# Mutating a nanobody against an Xre/MbcA/ParS-like antitoxin

The target is the Antitoxin Xre/MbcA/ParS-like toxin-binding domain-containing protein from Pseudomonadota.

Target sequence: MTTVSGIKPQTTDRALLGKAVVNAGKAMGLTQADVAEIVGRNRSGLIRDGIGPSSKAGELALLLIRLYRSVYALVGGDEDAMQHWLNTENRYFSDVPRELVRSAEGLVRVLYYLDAMRGKI

Starting nanobody, numbered sequentially along the chain: QVQLQESGGGLVQAGGSLRLSCAASGSISSLDDMGWYRQAPGKEREFVATIEYGDITKYADSVKGRFTISRDNAKNTVYLQMNSLKPEDTAVYYCAVWLLTRLNGGGTPDYWGQGTQVTVSS

Here is the predicted structure of the unmutated complex.
Amino acid sequence: MTTVSGIKPQTTDRALLGKAVVNAGKAMGLTQADVAEIVGRNRSGLIRDGIGPSSKAGELALLLIRLYRSVYALVGGDEDAMQHWLNTENRYFSDVPRELVRSAEGLVRVLYYLDAMRGKI
Amino acid sequence: QVQLQESGGGLVQAGGSLRLSCAASGSISSLDDMGWYRQAPGKEREFVATIEYGDITKYADSVKGRFTISRDNAKNTVYLQMNSLKPEDTAVYYCAVWLLTRLNGGGTPDYWGQGTQVTVSS
Repeated sequence: MTTVSGIKPQTTDRALLGKAVVNAGKAMGLTQADVAEIVGRNRSGLIRDGIGPSSKAGELALLLIRLYRSVYALVGGDEDAMQHWLNTENRYFSDVPRELVRSAEGLVRVLYYLDAMRGKI
Repeated sequence: QVQLQESGGGLVQAGGSLRLSCAASGSISSLDDMGWYRQAPGKEREFVATIEYGDITKYADSVKGRFTISRDNAKNTVYLQMNSLKPEDTAVYYCAVWLLTRLNGGGTPDYWGQGTQVTVSS
């Protein structure tokens, strides 16, 4: 049985995650409102209260931060190239990655694609 | 500031096992990712394994099924259990940390340990 009983969300952990996901969104060209919509929070609550890491919103926030890291690595650290990649139709998806990541299903699809491109495949 | 100290390296015969530890101190959170890289002489440092919040793990294909990463958040310590060791696993093994709040280096670790030598004899 996997337990995380020795790990409790701290006030600093909530603030840390909230700050990190907003910063990741900004680097990807997502507004605070965009980030809030993706993680299922209202914008003011996200900014004021942060996100509990073990909540549903926290899980989505961690996935969004992973997206940032994966795209950053793909484009070699060029943030303009990152935003261009996200806003350009990708033939694999027949869709724009930025629009796909607005849903949890689309976010996971984009992450899986990026893992395959970076990985040992 | 984060300091990383690896231990548990050494000499082992092929087919044997070792357990590496890496104690982290300083400004680290259970939300930060930890992991292991390795570097053989004359080769580039390569990814071995990571562990993220919620015990989500990833492994390099070359070590899947043989290596297991785990974490004790109470001690801020990450472990690498290495079984069925092969001579090609010989390398300096480095502990690594990715801080949740440091986004400029996406994909590359923010902190490294000094490394611990693992030598697998045939």

All structures and binding changes here are computational predictions, not experimental observations.

## Y53L, L100F and N104F

The first mutant combines Y53L in CDR2 with L100F and N104F in CDR3. The starting nanobody cannot be placed reliably on the target, so the old residues have no assignable contacts. On assessment, the mutant is predicted to underperform the start, which remains the incumbent. Its placement is also uncertain, leaving no structural explanation.

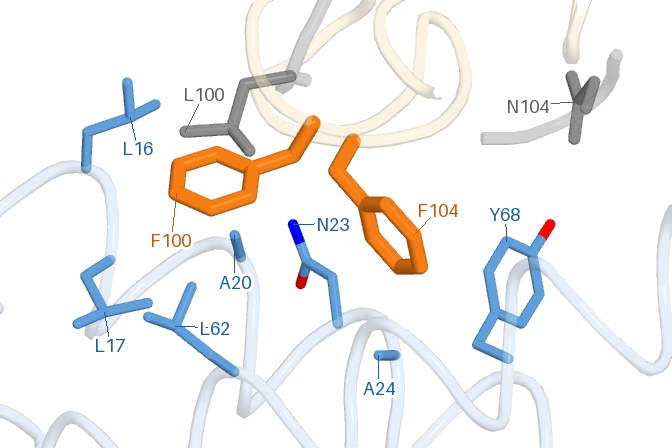
L100F and N104F near target L16, A20 and Y68, with old side chains gray, new ones orange and target residues blue. The close-ups each come from a single predicted structure, whose polar contacts are dashed; only those that persist from model to model count as bonds in the text.

## N104W

N104W alone replaces that small CDR3 amide, whose partners are unknown, with a bulky indole. The predicted effect on binding is unfavorable. There is still no dependable pose, so extra aromatic surface here seems insufficient to anchor the loop.

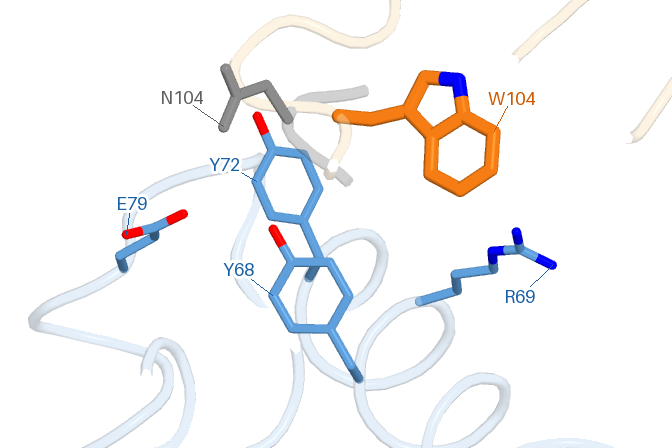
N104W beside target Y68, R69, Y72 and E79.

## S29R and G106M

S29R adds a positive charge to CDR1, and G106M adds a flexible hydrophobic side chain to CDR3. Neither old residue has defined contacts. Predicted affinity rises greatly, and this mutant becomes the incumbent.

We now have an interface to read. Binder R29 forms a salt bridge with target D13, hydrogen-bonds to the backbone of P9 and T11, and rests against L16. Binder M106 lies against target R66, R69 and R118, with a main-chain hydrogen bond to R69. Arginine suits an acid flanked by exposed backbone, while methionine can cover the aliphatic stems of arginines. Either mutation, or both, could account for the gain.

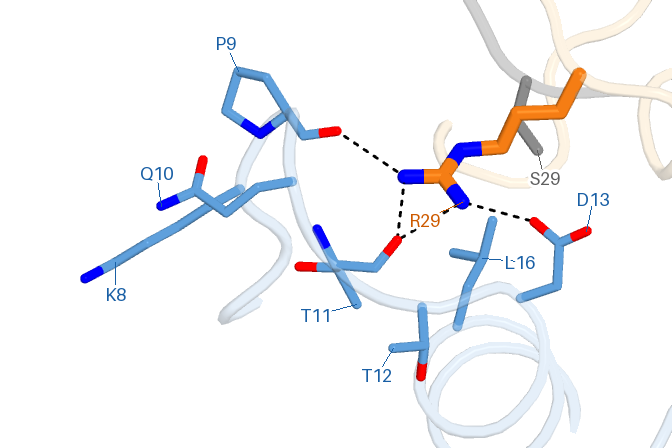
S29R with target P9, T11, D13 and L16.

## R29S, T101P and T108Q

R29S removes the arginine paired with target D13. T101P replaces a threonine that contacts target I7 and L16 and bonds to the V4 backbone, while T108Q changes one that grazes target Y72. The mutant is predicted to fall far short of the incumbent.

Serine still hydrogen-bonds to D13, proline keeps only L16, and glutamine finds no lasting partner. The pose shifts, costing binder W98 and N104 their contacts with target R69, and binder L100 its contact with L16. The missing salt bridge and proline's constrained backbone are both plausible causes.

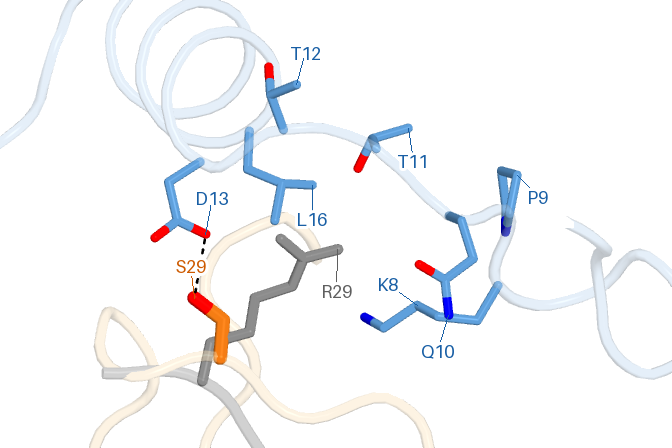
R29S with target P9, T11, D13 and L16.

## S30F and L99I

S30F and L99I alter residues that only brush target D13 and R69, respectively. The computed effect on binding is strongly unfavorable. The nanobody adopts a different pose, with its F30 against target D13, P53 and L62, and its I99 against L16. These new contacts probably come at the expense of a better overall arrangement.

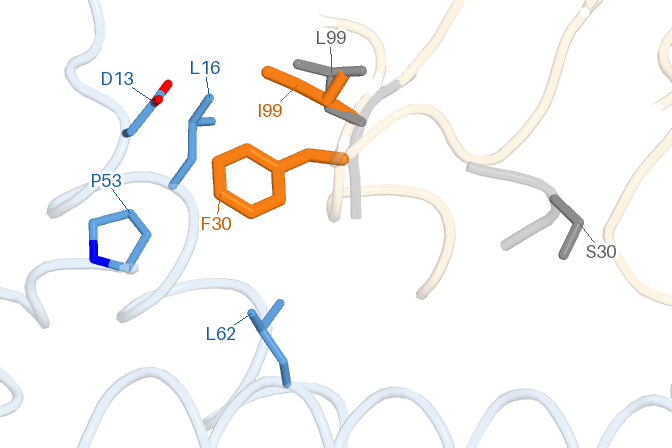
S30F and L99I near target D13, L16, P53 and L62, with the old binder superposed on the new pose.

## L100Y, R102I and G105T

L100Y changes a leucine nestled among target L16, L17, A20 and I65. R102I and G105T change residues that skim the target, at T2 and R69 and at R69 and Y72, respectively. Modelled affinity drops sharply, and no reliable pose remains. I suspect tyrosine is too large and polar for the leucine's hydrophobic site, though the other mutations may contribute.

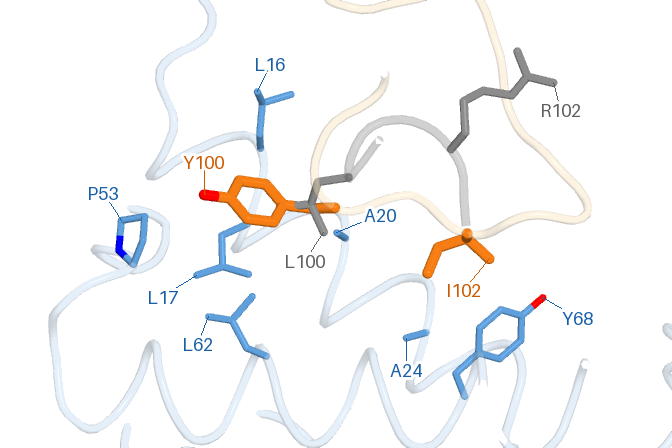
L100Y and R102I near target L16, L17, A20 and Y68.

## Y53Q and M106Q

Y53Q removes a ring that lies against target P53 and L62 and hydrogen-bonds to S54. M106Q replaces the methionine covering target R66, R69 and R118. In the prediction, this binder performs far below the incumbent. It cannot be placed with confidence, perhaps because polar glutamine substitutes poorly for the packing surface at one or both sites.

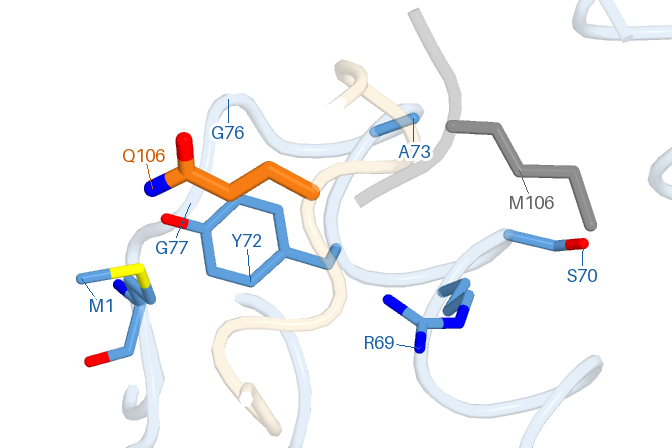
M106Q overlaid on the earlier pose, near target R69, S70 and Y72.

## T101Y and G105A

T101Y enlarges the residue beside target V4, I7 and L16, and G105A adds a methyl group at the edge of target R69 and Y72. The expected effect on binding is highly unfavorable. With no trustworthy pose, crowding by tyrosine and loss of glycine's flexibility are only guesses.

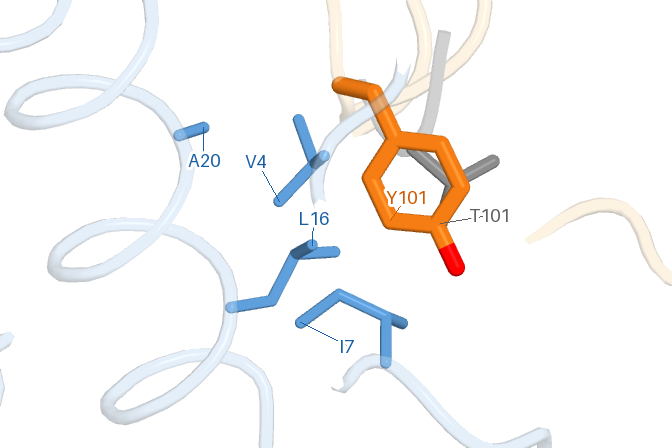
T101Y overlaid on the earlier pose, near target V4, I7 and L16.

## L99I and L100R

L99I changes a marginal contact with target R69, while L100R replaces the leucine facing target L16, L17, A20 and I65. Predicted affinity falls far below the incumbent's, and the binding mode becomes uncertain. Burying a charge among those nonpolar residues should be costly, although L99I may share the blame.

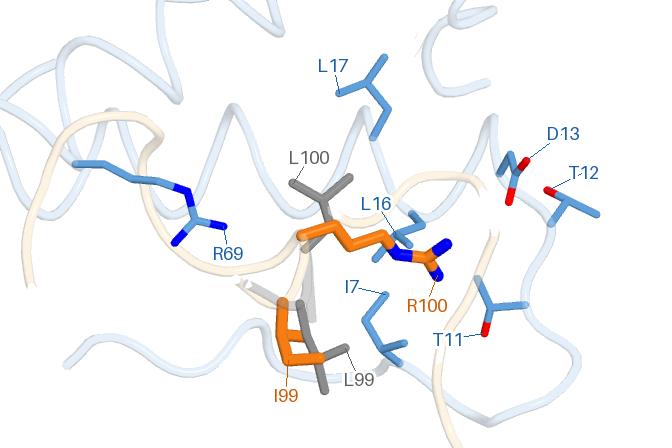
L100R and L99I overlaid on the earlier pose, near target L16, L17 and R69.

## S30N, N104D and G105W

S30N and G105W alter light contacts, the former with target D13 and the latter with R69 and Y72. N104D changes a residue that touches target M1 and makes a backbone hydrogen bond to R69. The model puts this binder far behind the incumbent. No clear pose emerges, so the contacts cannot tell us whether charge, bulk or something else is responsible.

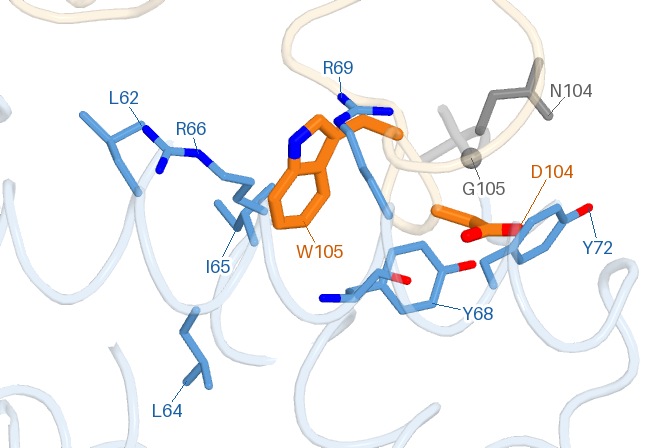
G105W and N104D overlaid on the earlier pose, near target I65, Y68, R69 and Y72.

## R29S, L100I and L103I

R29S again removes the salt bridge to target D13, and L100I reshapes the contact with target L16, L17, A20 and I65. L103I changes a leucine that touches target T2, V4, N23, A24 and Y68, with backbone hydrogen bonds to T2 and Y68. Computed affinity decreases steeply.

Binder S29 hydrogen-bonds to D13, I100 retains only A20 and I65, and I103 lets go of T2 and V4. The pose shifts, and binder W98, N104 and M106 lose contacts with target R66 or R69. Reduced reach at several anchors is a reasonable reading.

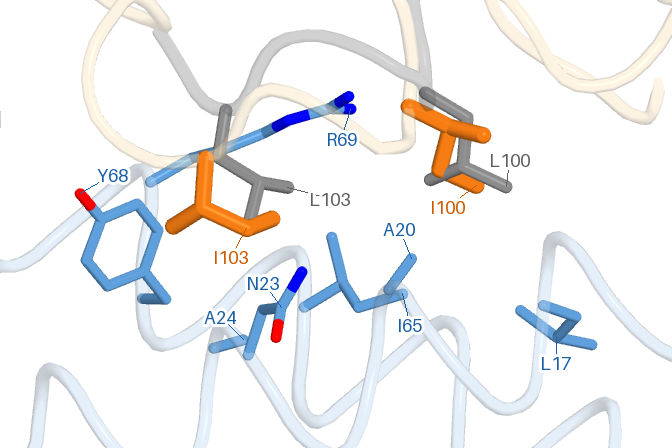
L103I and L100I with target L17, A20, N23, I65 and Y68.

## T101S

T101S removes a methyl group from the threonine that leans on target I7 and L16 and bonds to the V4 backbone. The predicted effect on binding is favorable, so S101 joins R29 and M106 in the incumbent.

Serine merely grazes L16, and the contacts do not explain the gain. A smaller, unbranched residue may let CDR3 settle with less strain.

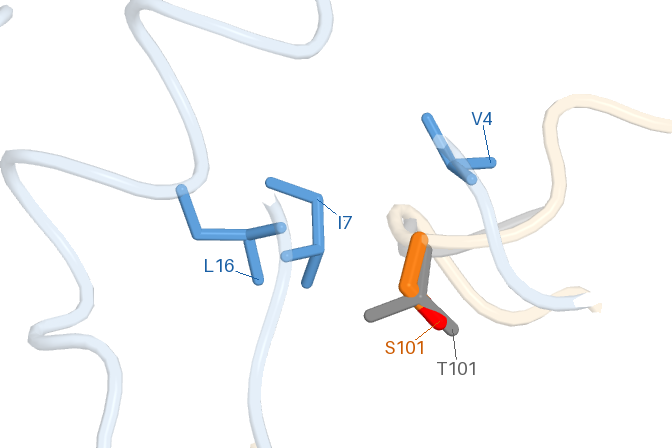
T101S beside target V4, I7 and L16.

## L100V and S101P

L100V shortens the side chain reaching target L16, L17, A20 and I65, while S101P replaces the serine just brushing L16. Affinity is predicted to be much lower than the incumbent's, and the pose is no longer well defined. Valine may underfill the hydrophobic site, and proline may restrict the adjoining backbone.

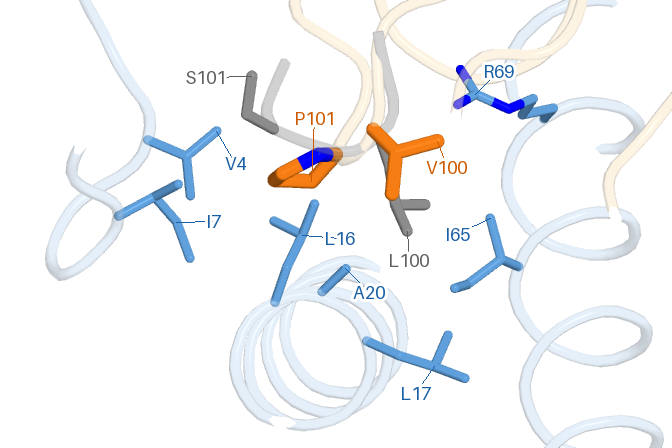
L100V and S101P overlaid on the earlier pose, near target L16, L17, A20 and I65.

## L31D and D33F

In CDR1, L31D replaces a leucine lying against target D13 and P53, and D33F removes a salt bridge to target R69. This binder is expected to underperform the incumbent by a wide margin. It has no convincing pose. Electrostatics could explain either mutation's part: one puts an acid beside D13, and the other deprives R69 of its countercharge.

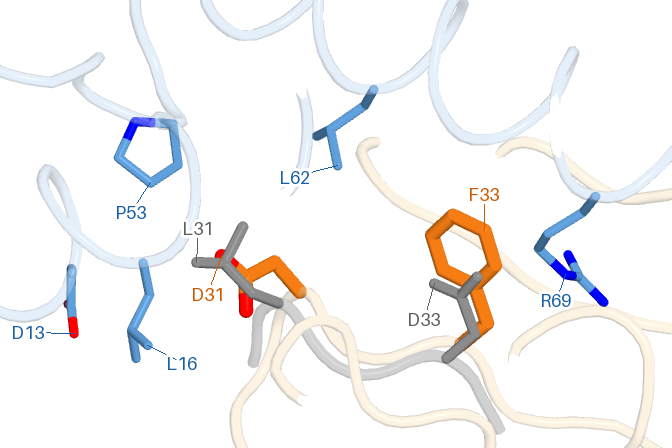
L31D and D33F with target D13, P53 and R69.

## R102Y and L103Q

R102Y changes a residue with no persistent target partner. L103Q changes the leucine now seated against target A20, N23, A24 and Y68. The modelled effect on binding is severely unfavorable, and placement becomes unreliable. An amide in that largely nonpolar site is the likelier cause, though it is not tested alone.

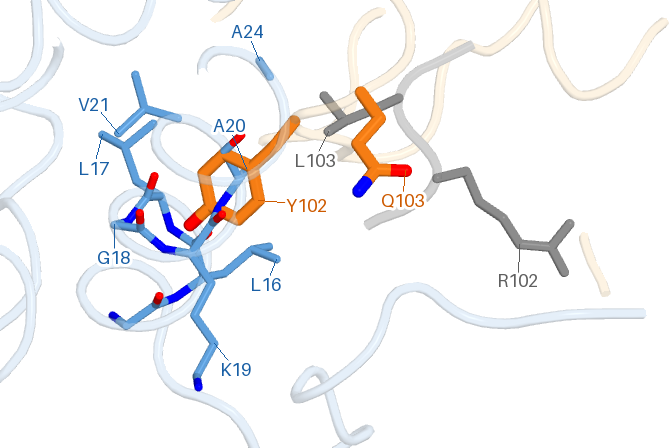
L103Q and R102Y overlaid on the earlier pose, near target L16, A20 and A24.

## L103I

L103I by itself moves the branch point of the side chain contacting target A20, N23, A24 and Y68. Predicted affinity declines greatly relative to the incumbent.

Isoleucine keeps those neighbors and the backbone hydrogen bond to Y68, but the pose shifts. Binder N104 and M106 lose their backbone bonds to target R69, and M106 leaves R66. Branching nearer the main chain seems to disturb the following stretch of this particular loop.

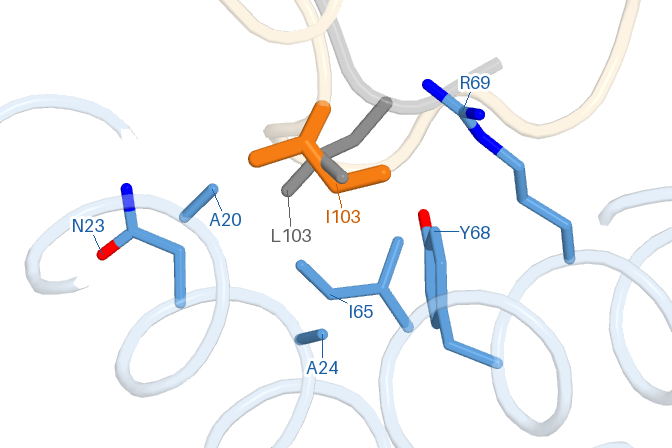
L103I among target A20, N23, A24, Y68 and R69.

## L103I, M106G and T108G

L103I, at the site lined by target A20, N23, A24 and Y68, now comes with M106G and T108G. The incumbent's M106 touches target R66, R69 and S70 and bonds to the R69 backbone, while its T108 skims Y72. This binder is predicted to outperform the incumbent, and all three mutations are carried forward.

Binder I103 now sits against target A20, I65 and Y68, and both new glycines make only glancing contacts. Binder N104 trades its backbone bond to R69 for packing and a hydrogen bond with target N23, and the G107 backbone bonds to target Y68. Since L103I alone loses, one or both glycines probably let the loop rearrange around the isoleucine.

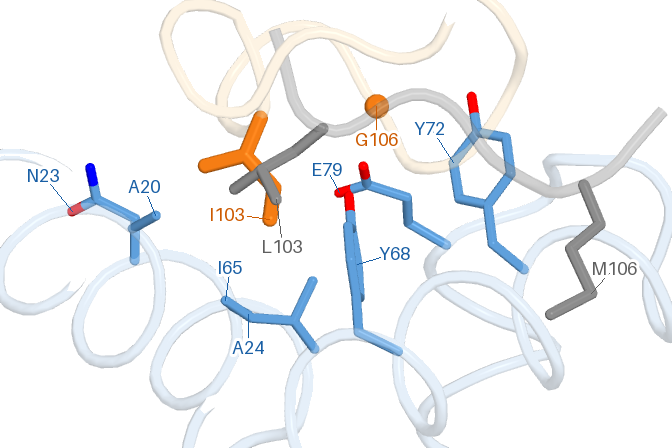
L103I and M106G with target A20, N23, I65, Y68 and Y72.

## L100F

L100F puts a ring in place of the leucine touching target L16, A20 and I65. The predicted effect on binding is strongly unfavorable.

Phenylalanine keeps those partners and adds target L17 and L62. Elsewhere, however, binder F47 loses target R118, binder Y53 loses its hydrogen bond to S54, and binder W98 loses R69. The larger side chain probably overfills the site and loosens the surrounding interface.

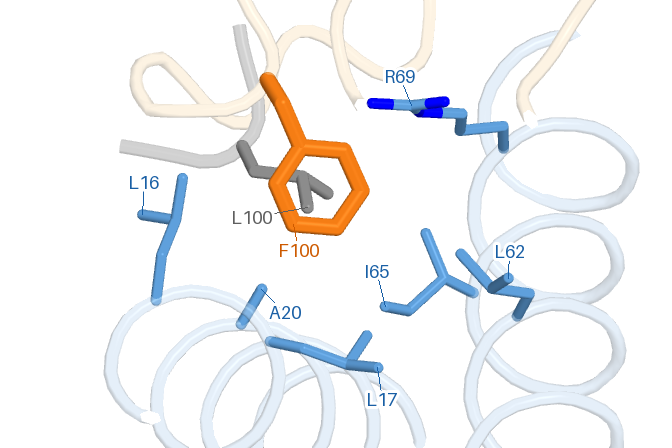
L100F among target L16, L17, A20, L62 and I65.

## The resulting design and what the target favors

The best design carries S29R, T101S, L103I and T108G, with position 106 back to its original glycine. It is predicted to bind far better than the start, through a confidently modelled interface.

Final sequence: QVQLQESGGGLVQAGGSLRLSCAASGSIRSLDDMGWYRQAPGKEREFVATIEYGDITKYADSVKGRFTISRDNAKNTVYLQMNSLKPEDTAVYYCAVWLLSRINGGGGPDYWGQGTQVTVSS

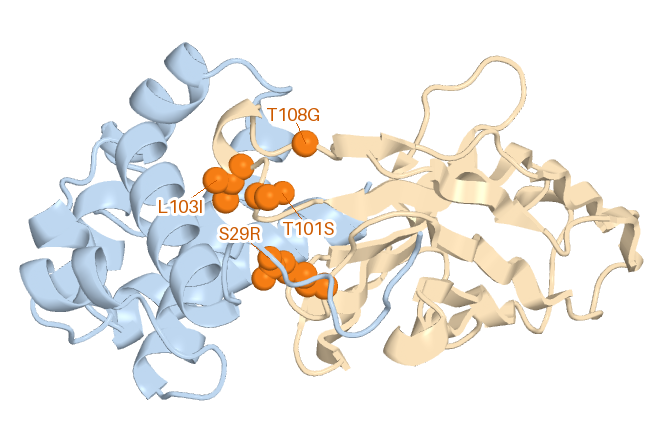
The final complex, with the target pale blue, the binder pale orange and side chains that differ from the start as orange spheres.

The predictions favor medium-sized aliphatic residues at the center of the interface: binder L100 against target L16, A20 and I65, and binder I103 against A20, I65 and Y68. Every mutant replacing L100 loses, although only phenylalanine is tested alone. Isoleucine at 103 is favored only alongside the glycine-rich loop, in which binder N104 and G107 hydrogen-bond to target N23 and Y68. At binder position 101, a small serine is preferred.

Around this center, the models favor complementary charges: binder R29 with target D13, D33 with target R69, E52 with target R66, and K58 with target D115, though that lysine also sits near the like-charged R66. Binder L31 and Y53 cover target P53, with the tyrosine also bonding to S54, and binder W98 lies against R69. The nanobody framework contributes Y37 and F47 at target R118 and D61 at G119. Several of these positions are never mutated, so their roles rest on the modelled structure alone.

The predictions argue against charged, polar or oversized residues at the aliphatic anchors, against removing the CDR1 salt bridges, and against stiffening or crowding CDR3, though much of that evidence comes from combined mutations. They favor side chains that fit their own site while leaving the rest of the interface seated.